Student: The target is an RNA-binding S4 domain-containing protein from candidate division Zixibacteria: MRIDRYLSVARIFKSRSLAAEAASSSMVYIDNMPAKPSKEVRAGMIVEIDTPRFYKKIRILLSPRGNVGKKEAAALFELMEERTKN

The starting binder is a nanobody: QLQLVESGGGLVQPGGSLRLSCEASGFTGWLDHMYWYRQAPGKQRELVAYILYDGTARYADSVKGRFTISRDNAKNTVYLQMNSLRPEDTAIYYCVTLVFRSGTPNRYWGKGTPVTVSS

Here is the predicted structure of the unmutated complex.
Amino acid sequence: MRIDRYLSVARIFKSRSLAAEAASSSMVYIDNMPAKPSKEVRAGMIVEIDTPRFYKKIRILLSPRGNVGKKEAAALFELMEERTKN
Amino acid sequence: QLQLVESGGGLVQPGGSLRLSCEASGFTGWLDHMYWYRQAPGKQRELVAYILYDGTARYADSVKGRFTISRDNAKNTVYLQMNSLRPEDTAIYYCVTLVFRSGTPNRYWGKGTPVTVSS
Repeated sequence: MRIDRYLSVARIFKSRSLAAEAASSSMVYIDNMPAKPSKEVRAGMIVEIDTPRFYKKIRILLSPRGNVGKKEAAALFELMEERTKN
Repeated sequence: QLQLVESGGGLVQPGGSLRLSCEASGFTGWLDHMYWYRQAPGKQRELVAYILYDGTARYADSVKGRFTISRDNAKNTVYLQMNSLRPEDTAIYYCVTLVFRSGTPNRYWGKGTPVTVSS
């Protein structure tokens, strides 16, 4: 699954378009490298999301085959760190 | 306080089977997200499987078709049936749950149960 879709399916962004815009703006890092929206994700990858509004660091636990319910979305990744920005 | 106690680990030959149990206690209400993780010596921890309160279950690709996660909500217990065990399944297996405090998820870990698969 592409990182832009994954971040939307995992509900870190409200839409895939927002996730893709963040990645295209160098706000998304996979394993310490800037990620293009098209980067494929795998279990074990460390993703950092650093936007003007928040910072999140996650470990990918499972890449689903499609959309999942809201409760299952929280199970797809391990939240390692987060900060809200003013 | 929330506690997770794993059991059922041990030494088994390749091709053998084990059933792990995880009993949760010391909480109010019910736990939705229940996970099995494993960690082999010198490796990062990895997800094995998870199960939600409604029975929705997912598996890591490395264990699909061999492992089955299940839960008994009345007993607050989660199980991992491990069949067709391989040497690469050797690890400490951890029961993990996700608890939300003020909307923030916190991950709680059991102490682990060791599993060794060798001839």

Where do they meet?

Tutor: With each chain numbered sequentially, the binder's CDR1 and CDR2 meet a target helix carrying K71, E72 and A75. Its framework covers target loop residues L61 and L62 and reaches strand residues R59 and E78, while CDR3 lies along target F77 to L79. All structures and binding effects here are computed, with nothing measured experimentally.

Student: Binder Y35, in CDR1, rests against target A75. Could Y35→L boost binding?

Tutor: Yes, it is predicted to, and this mutant becomes the working design. Leucine only grazes A75. Binder H33 shifts its packing from target A75 to K71, binder F100 gains target A74, and binder P105 leaves target L79. The smaller side chain may let its neighbours settle against the helix.

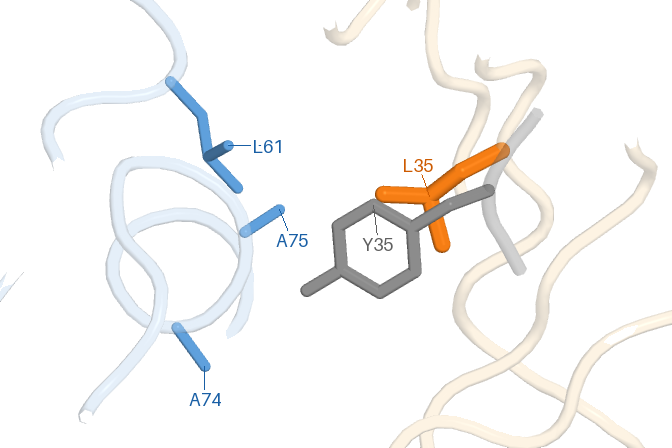
Y35→L near target L61, A74 and A75, with the old side chain gray, the new one orange and target residues blue. Each close-up shows one of several predicted models, with close polar atoms joined by dashes; the text goes by what most predictions agree on, which may be fewer bonds.

Student: Binder H33 touches target K71 and hydrogen-bonds to its backbone. How does H33→Y change affinity?

Tutor: It lowers predicted affinity sharply, leaving no reliable placement for the binder. Tyrosine is probably too long to preserve that backbone bond.

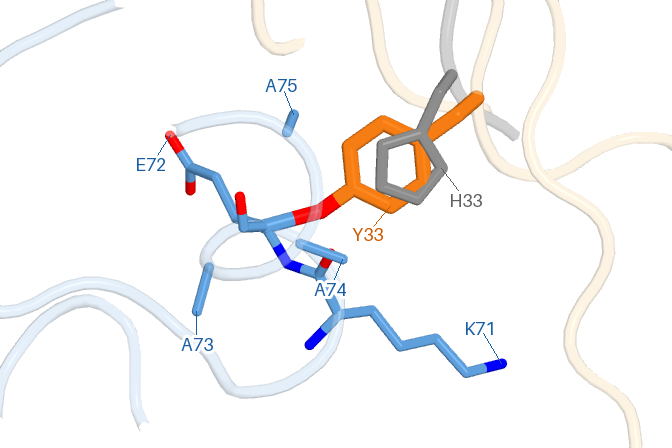
H33→Y beside target K71 to A75.

Student: In CDR3, R107 hydrogen-bonds to the backbone of target F77 and lies against E78. What is expected of R107→H?

Tutor: Binding is expected to improve, so the substitution is kept. Histidine retains the E78 contact without the backbone bond, and binder D32 gains a salt bridge to target K71. That new charge pair may outweigh the loss.

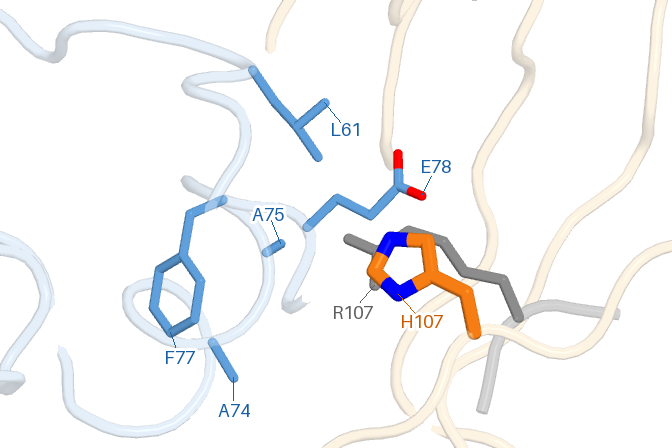
R107→H with target F77 and E78 among its neighbours.

Student: And H107→G, removing the ring that touches target E78? What's the effect?

Tutor: Negative, and strongly so in the prediction. No convincing complex forms. Glycine offers no side chain to pack and may also loosen the loop.

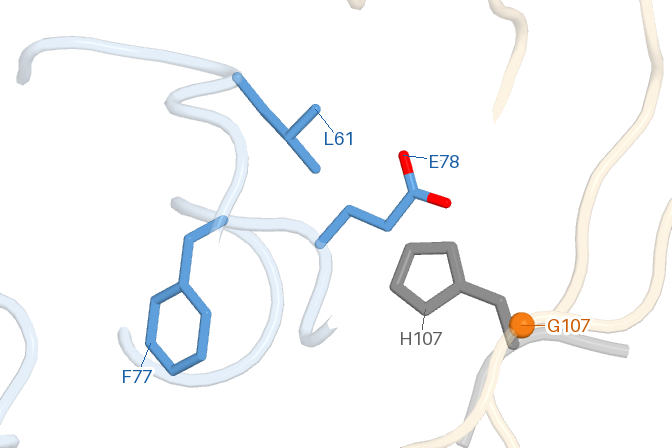
H107→G near target L61, F77 and E78.

Student: Binder Y50, in CDR2, hydrogen-bonds to target E72 and touches it and A75, while binder F100 meets target A74. Could Y50→P with F100→N strengthen binding?

Tutor: No, predicted binding falls steeply, and the binder's position is uncertain. Two aromatic contacts are removed and proline may distort the backbone, but the substitutions' effects cannot be separated.

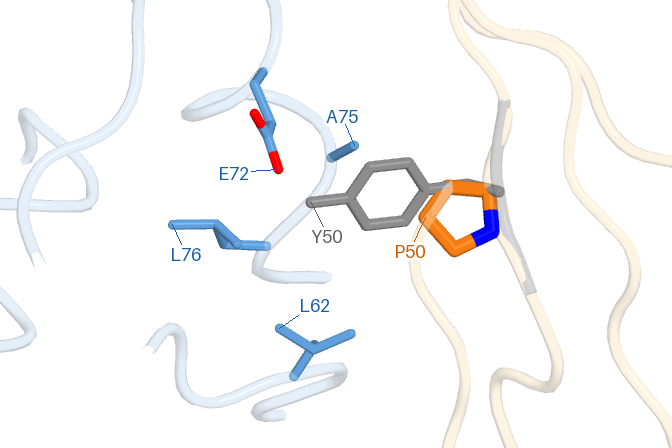
Y50→P, overlaid on the working design's pose, near target L62, E72, A75 and L76.

Student: CDR2's R58 lies against target E72 and forms a salt bridge with it. What does R58→S do to affinity?

Tutor: Modelled affinity drops a long way. Serine merely brushes target L62. Binder Y50 gains contact with L62, but binder L52 loses E72, and binder Y37 loses a hydrogen bond to target E78. The salt bridge probably helps hold the surrounding interface in place.

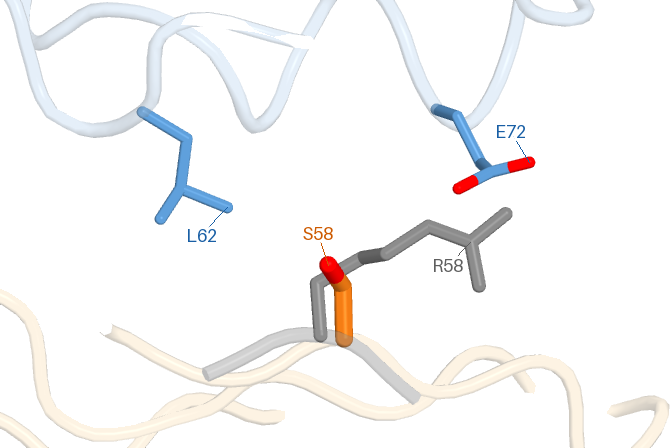
R58→S near target L62 and E72.

Student: How should R58→I compare with the working design, putting a hydrophobic group where arginine pairs with target E72?

Tutor: Binding is expected to be badly impaired, with no dependable docking. Neither a small polar residue nor a hydrophobic one replaces arginine, which suggests its charge and reach matter.

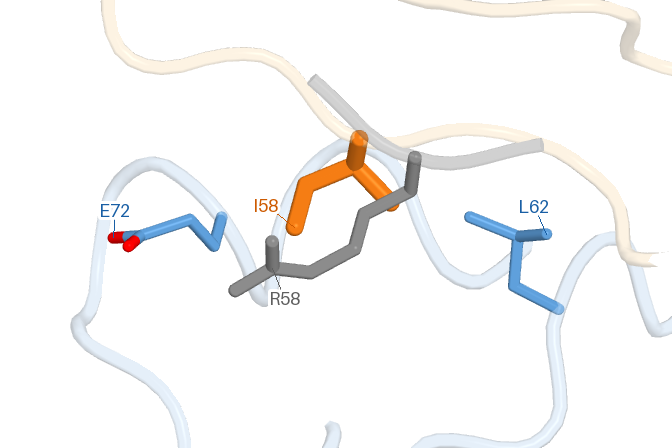
R58→I near target L62 and E72.

Student: Binder D32 touches target K71 and pairs with its charge, while binder S102 has no lasting target contact. What's the effect of D32→E with S102→G?

Tutor: Positive, as computed, and both join the working design. E32 makes the same contacts with K71, and G102 still has no steady partner, so the contacts don't explain the gain. Longer reach or a freer CDR3 could contribute, but neither substitution appears alone.

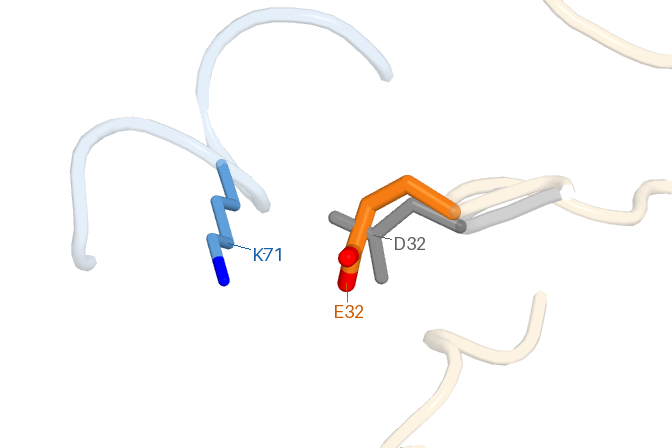
D32→E beside target K71.

Student: Binder R58 pairs with target E72, and CDR3's L98 sits against target A74. Could R58→G with L98→R improve binding?

Tutor: No, it is predicted to weaken greatly, and no clear binding arrangement emerges. Glycine removes the charge partner for E72, while arginine brings a charge to a nonpolar contact. Either could be costly.

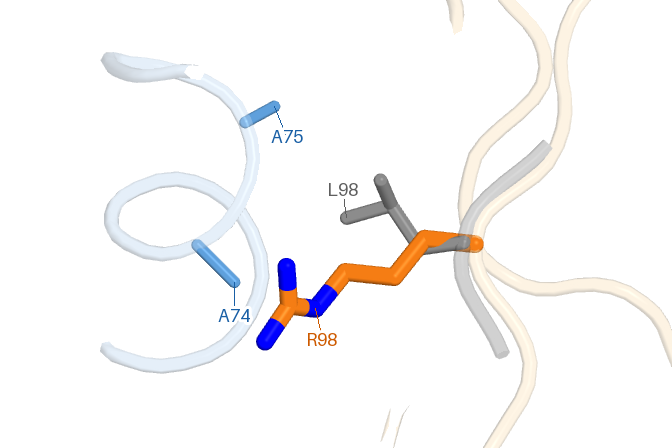
L98→R, overlaid on the working design's pose, near target A74 and A75.

Student: How does affinity respond to E32→L, at the binder's salt bridge to target K71?

Tutor: Computed affinity is much lower, and the binder has no settled position. Leucine could touch the lysine's hydrocarbon stem but cannot pair with its charge, so the acid seems important.

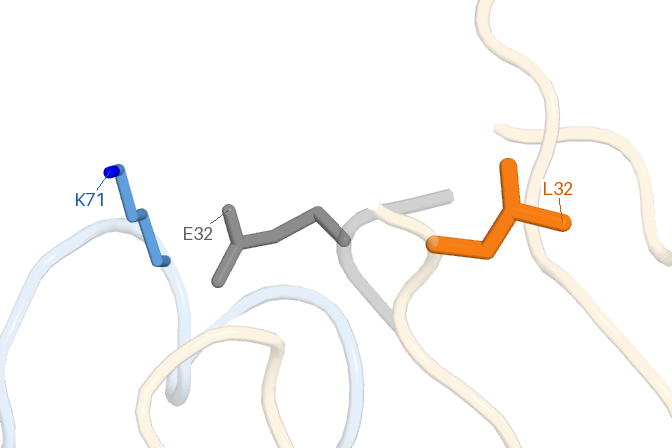
E32→L, overlaid on the working design's pose, beside target K71.

Student: Binder Y50 now touches target L62, E72 and A75 and hydrogen-bonds to E72, which binder L52 also touches. What is expected of Y50→F with L52→F?

Tutor: Much poorer predicted binding. F50 keeps L62 and A75 but loses E72, while F52 meets target K71 and E72. Binder H33, L98 and P105 gain contacts along the helix, yet hydrogen bonds from binder Y37 to target E78 and binder T104 to target E82 disappear. Extra packing apparently cannot replace the polar contacts, though either the missing hydroxyl or the bulk at 52 could be responsible.

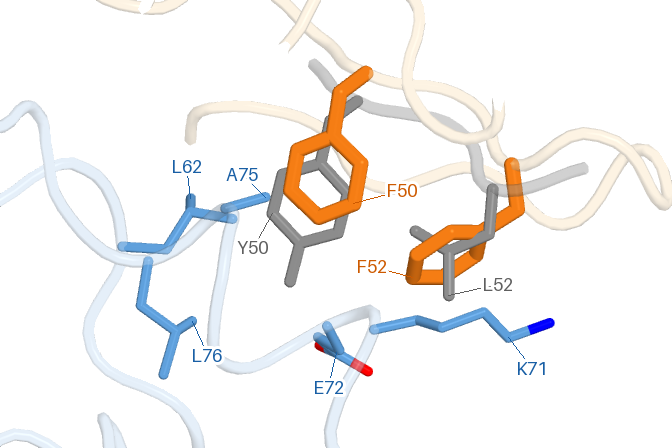
Y50→F and L52→F near target L62, K71, E72, A75 and L76.

Student: With binder Y50 bonded to target E72 and binder L98 against target A74, what's the verdict on Y50→N with L98→M?

Tutor: Strongly negative in the prediction, without a trustworthy pose. Asparagine probably cannot span tyrosine's contacts, and flexible methionine may fit less snugly. Their shares are unknown.

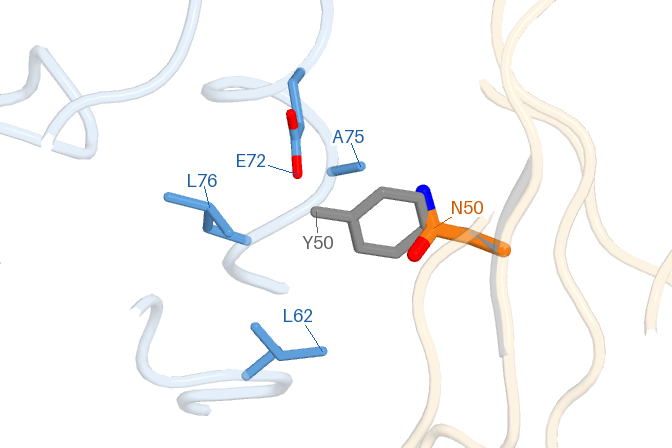
Y50→N, overlaid on the working design's pose, near target L62, E72, A75 and L76.

Student: Could L98→Q alone, at that contact with target A74, boost binding?

Tutor: No, a large loss is predicted, and the binder cannot be placed reliably. Glutamine is similar in size but polar, suggesting that the alanine's methyl group favors a hydrophobic partner.

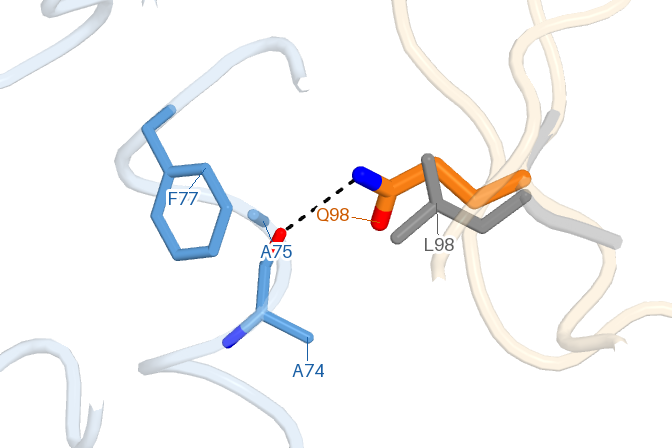
L98→Q near target A74, A75 and F77.

Student: Binder P105 rests on target F77, and binder Y50 spans target L62, E72 and A75. How does Y50→D with P105→F change affinity?

Tutor: It is expected to fall heavily, and the complex is poorly defined. Aspartate may repel E72, while phenylalanine may crowd F77 or reshape CDR3. This mutant cannot distinguish those causes.

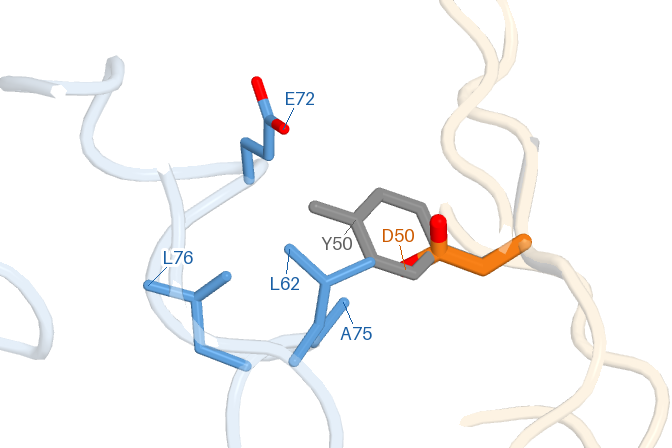
Y50→D, overlaid on the working design's pose, near target L62, E72, A75 and L76.

Student: CDR2's Y59 only skims target L62. How should Y59→H compare with the working design?

Tutor: Predicted binding is comparable, so Y59 stays. Histidine also skims L62, while binder Y50 gains target L76 and binder L52 gains target K71, without evident benefit. Position 59 seems peripheral.

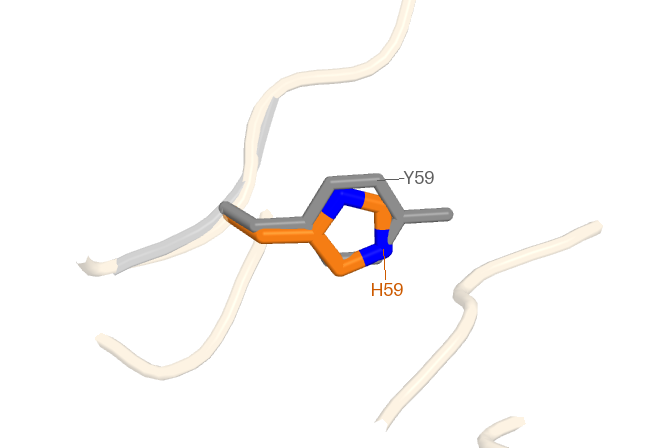
Y59→H, with no target residue close enough to be drawn.

Student: Binder L35 now lightly touches target L61, and binder Y50 still meets target L62, E72 and A75. What's the effect of L35→I with Y50→R?

Tutor: Very negative for modelled binding, with no credible docking. Arginine could complement E72 in principle, but may pack poorly or repel binder R58. Isoleucine's different branching may also contribute.

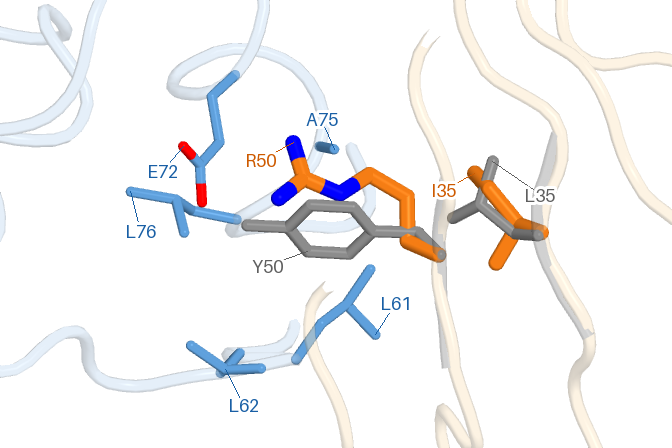
Y50→R and L35→I, overlaid on the working design's pose, near target L61, L62, E72, A75 and L76.

Student: Which design ranks highest overall?

Tutor: The one carrying Y35→L, R107→H, D32→E and S102→G. It has a confidently modelled interface and is predicted to bind far better than the start. Its sequence is: QLQLVESGGGLVQPGGSLRLSCEASGFTGWLEHMLWYRQAPGKQRELVAYILYDGTARYADSVKGRFTISRDNAKNTVYLQMNSLRPEDTAIYYCVTLVFRGGTPNHYWGKGTPVTVSS

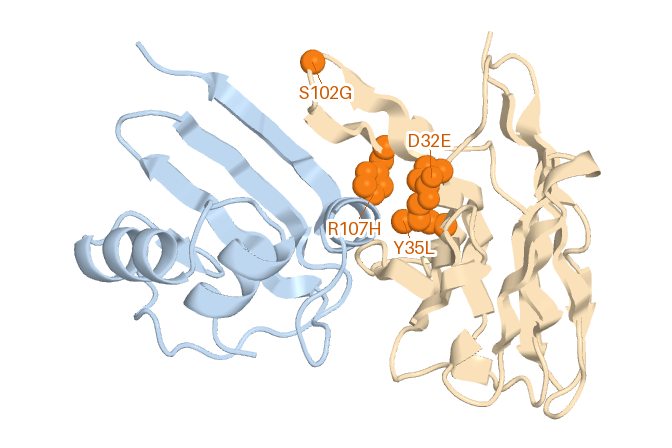
The whole final complex, with the target pale blue, the binder pale orange and side chains that differ from the start as orange spheres.

Student: What does this target want from a binder?

Tutor: The predictions favor matching both charges on the target helix, with an acid at binder position 32 for K71 and arginine at 58 for E72. They also favor histidine at 33 for the K71 backbone and hydrophobic leucine at 98 against target A74. Tyrosine at 50 supplies both a ring for packing and a hydrogen bond to E72, although every replacement there comes with a second substitution. Leucine is preferred to tyrosine at 35, and histidine to arginine or glycine at 107, beside target E78.

Around these, binder Y37 and L47 cover target L61, binder Q44 bonds to target R59, and binder Y37 and R45 engage target E78, though no mutant tests these positions. The predictions argue against removing either salt bridge to the helix, putting tyrosine's bulk at 33, making 98 polar or stripping the side chain from 107.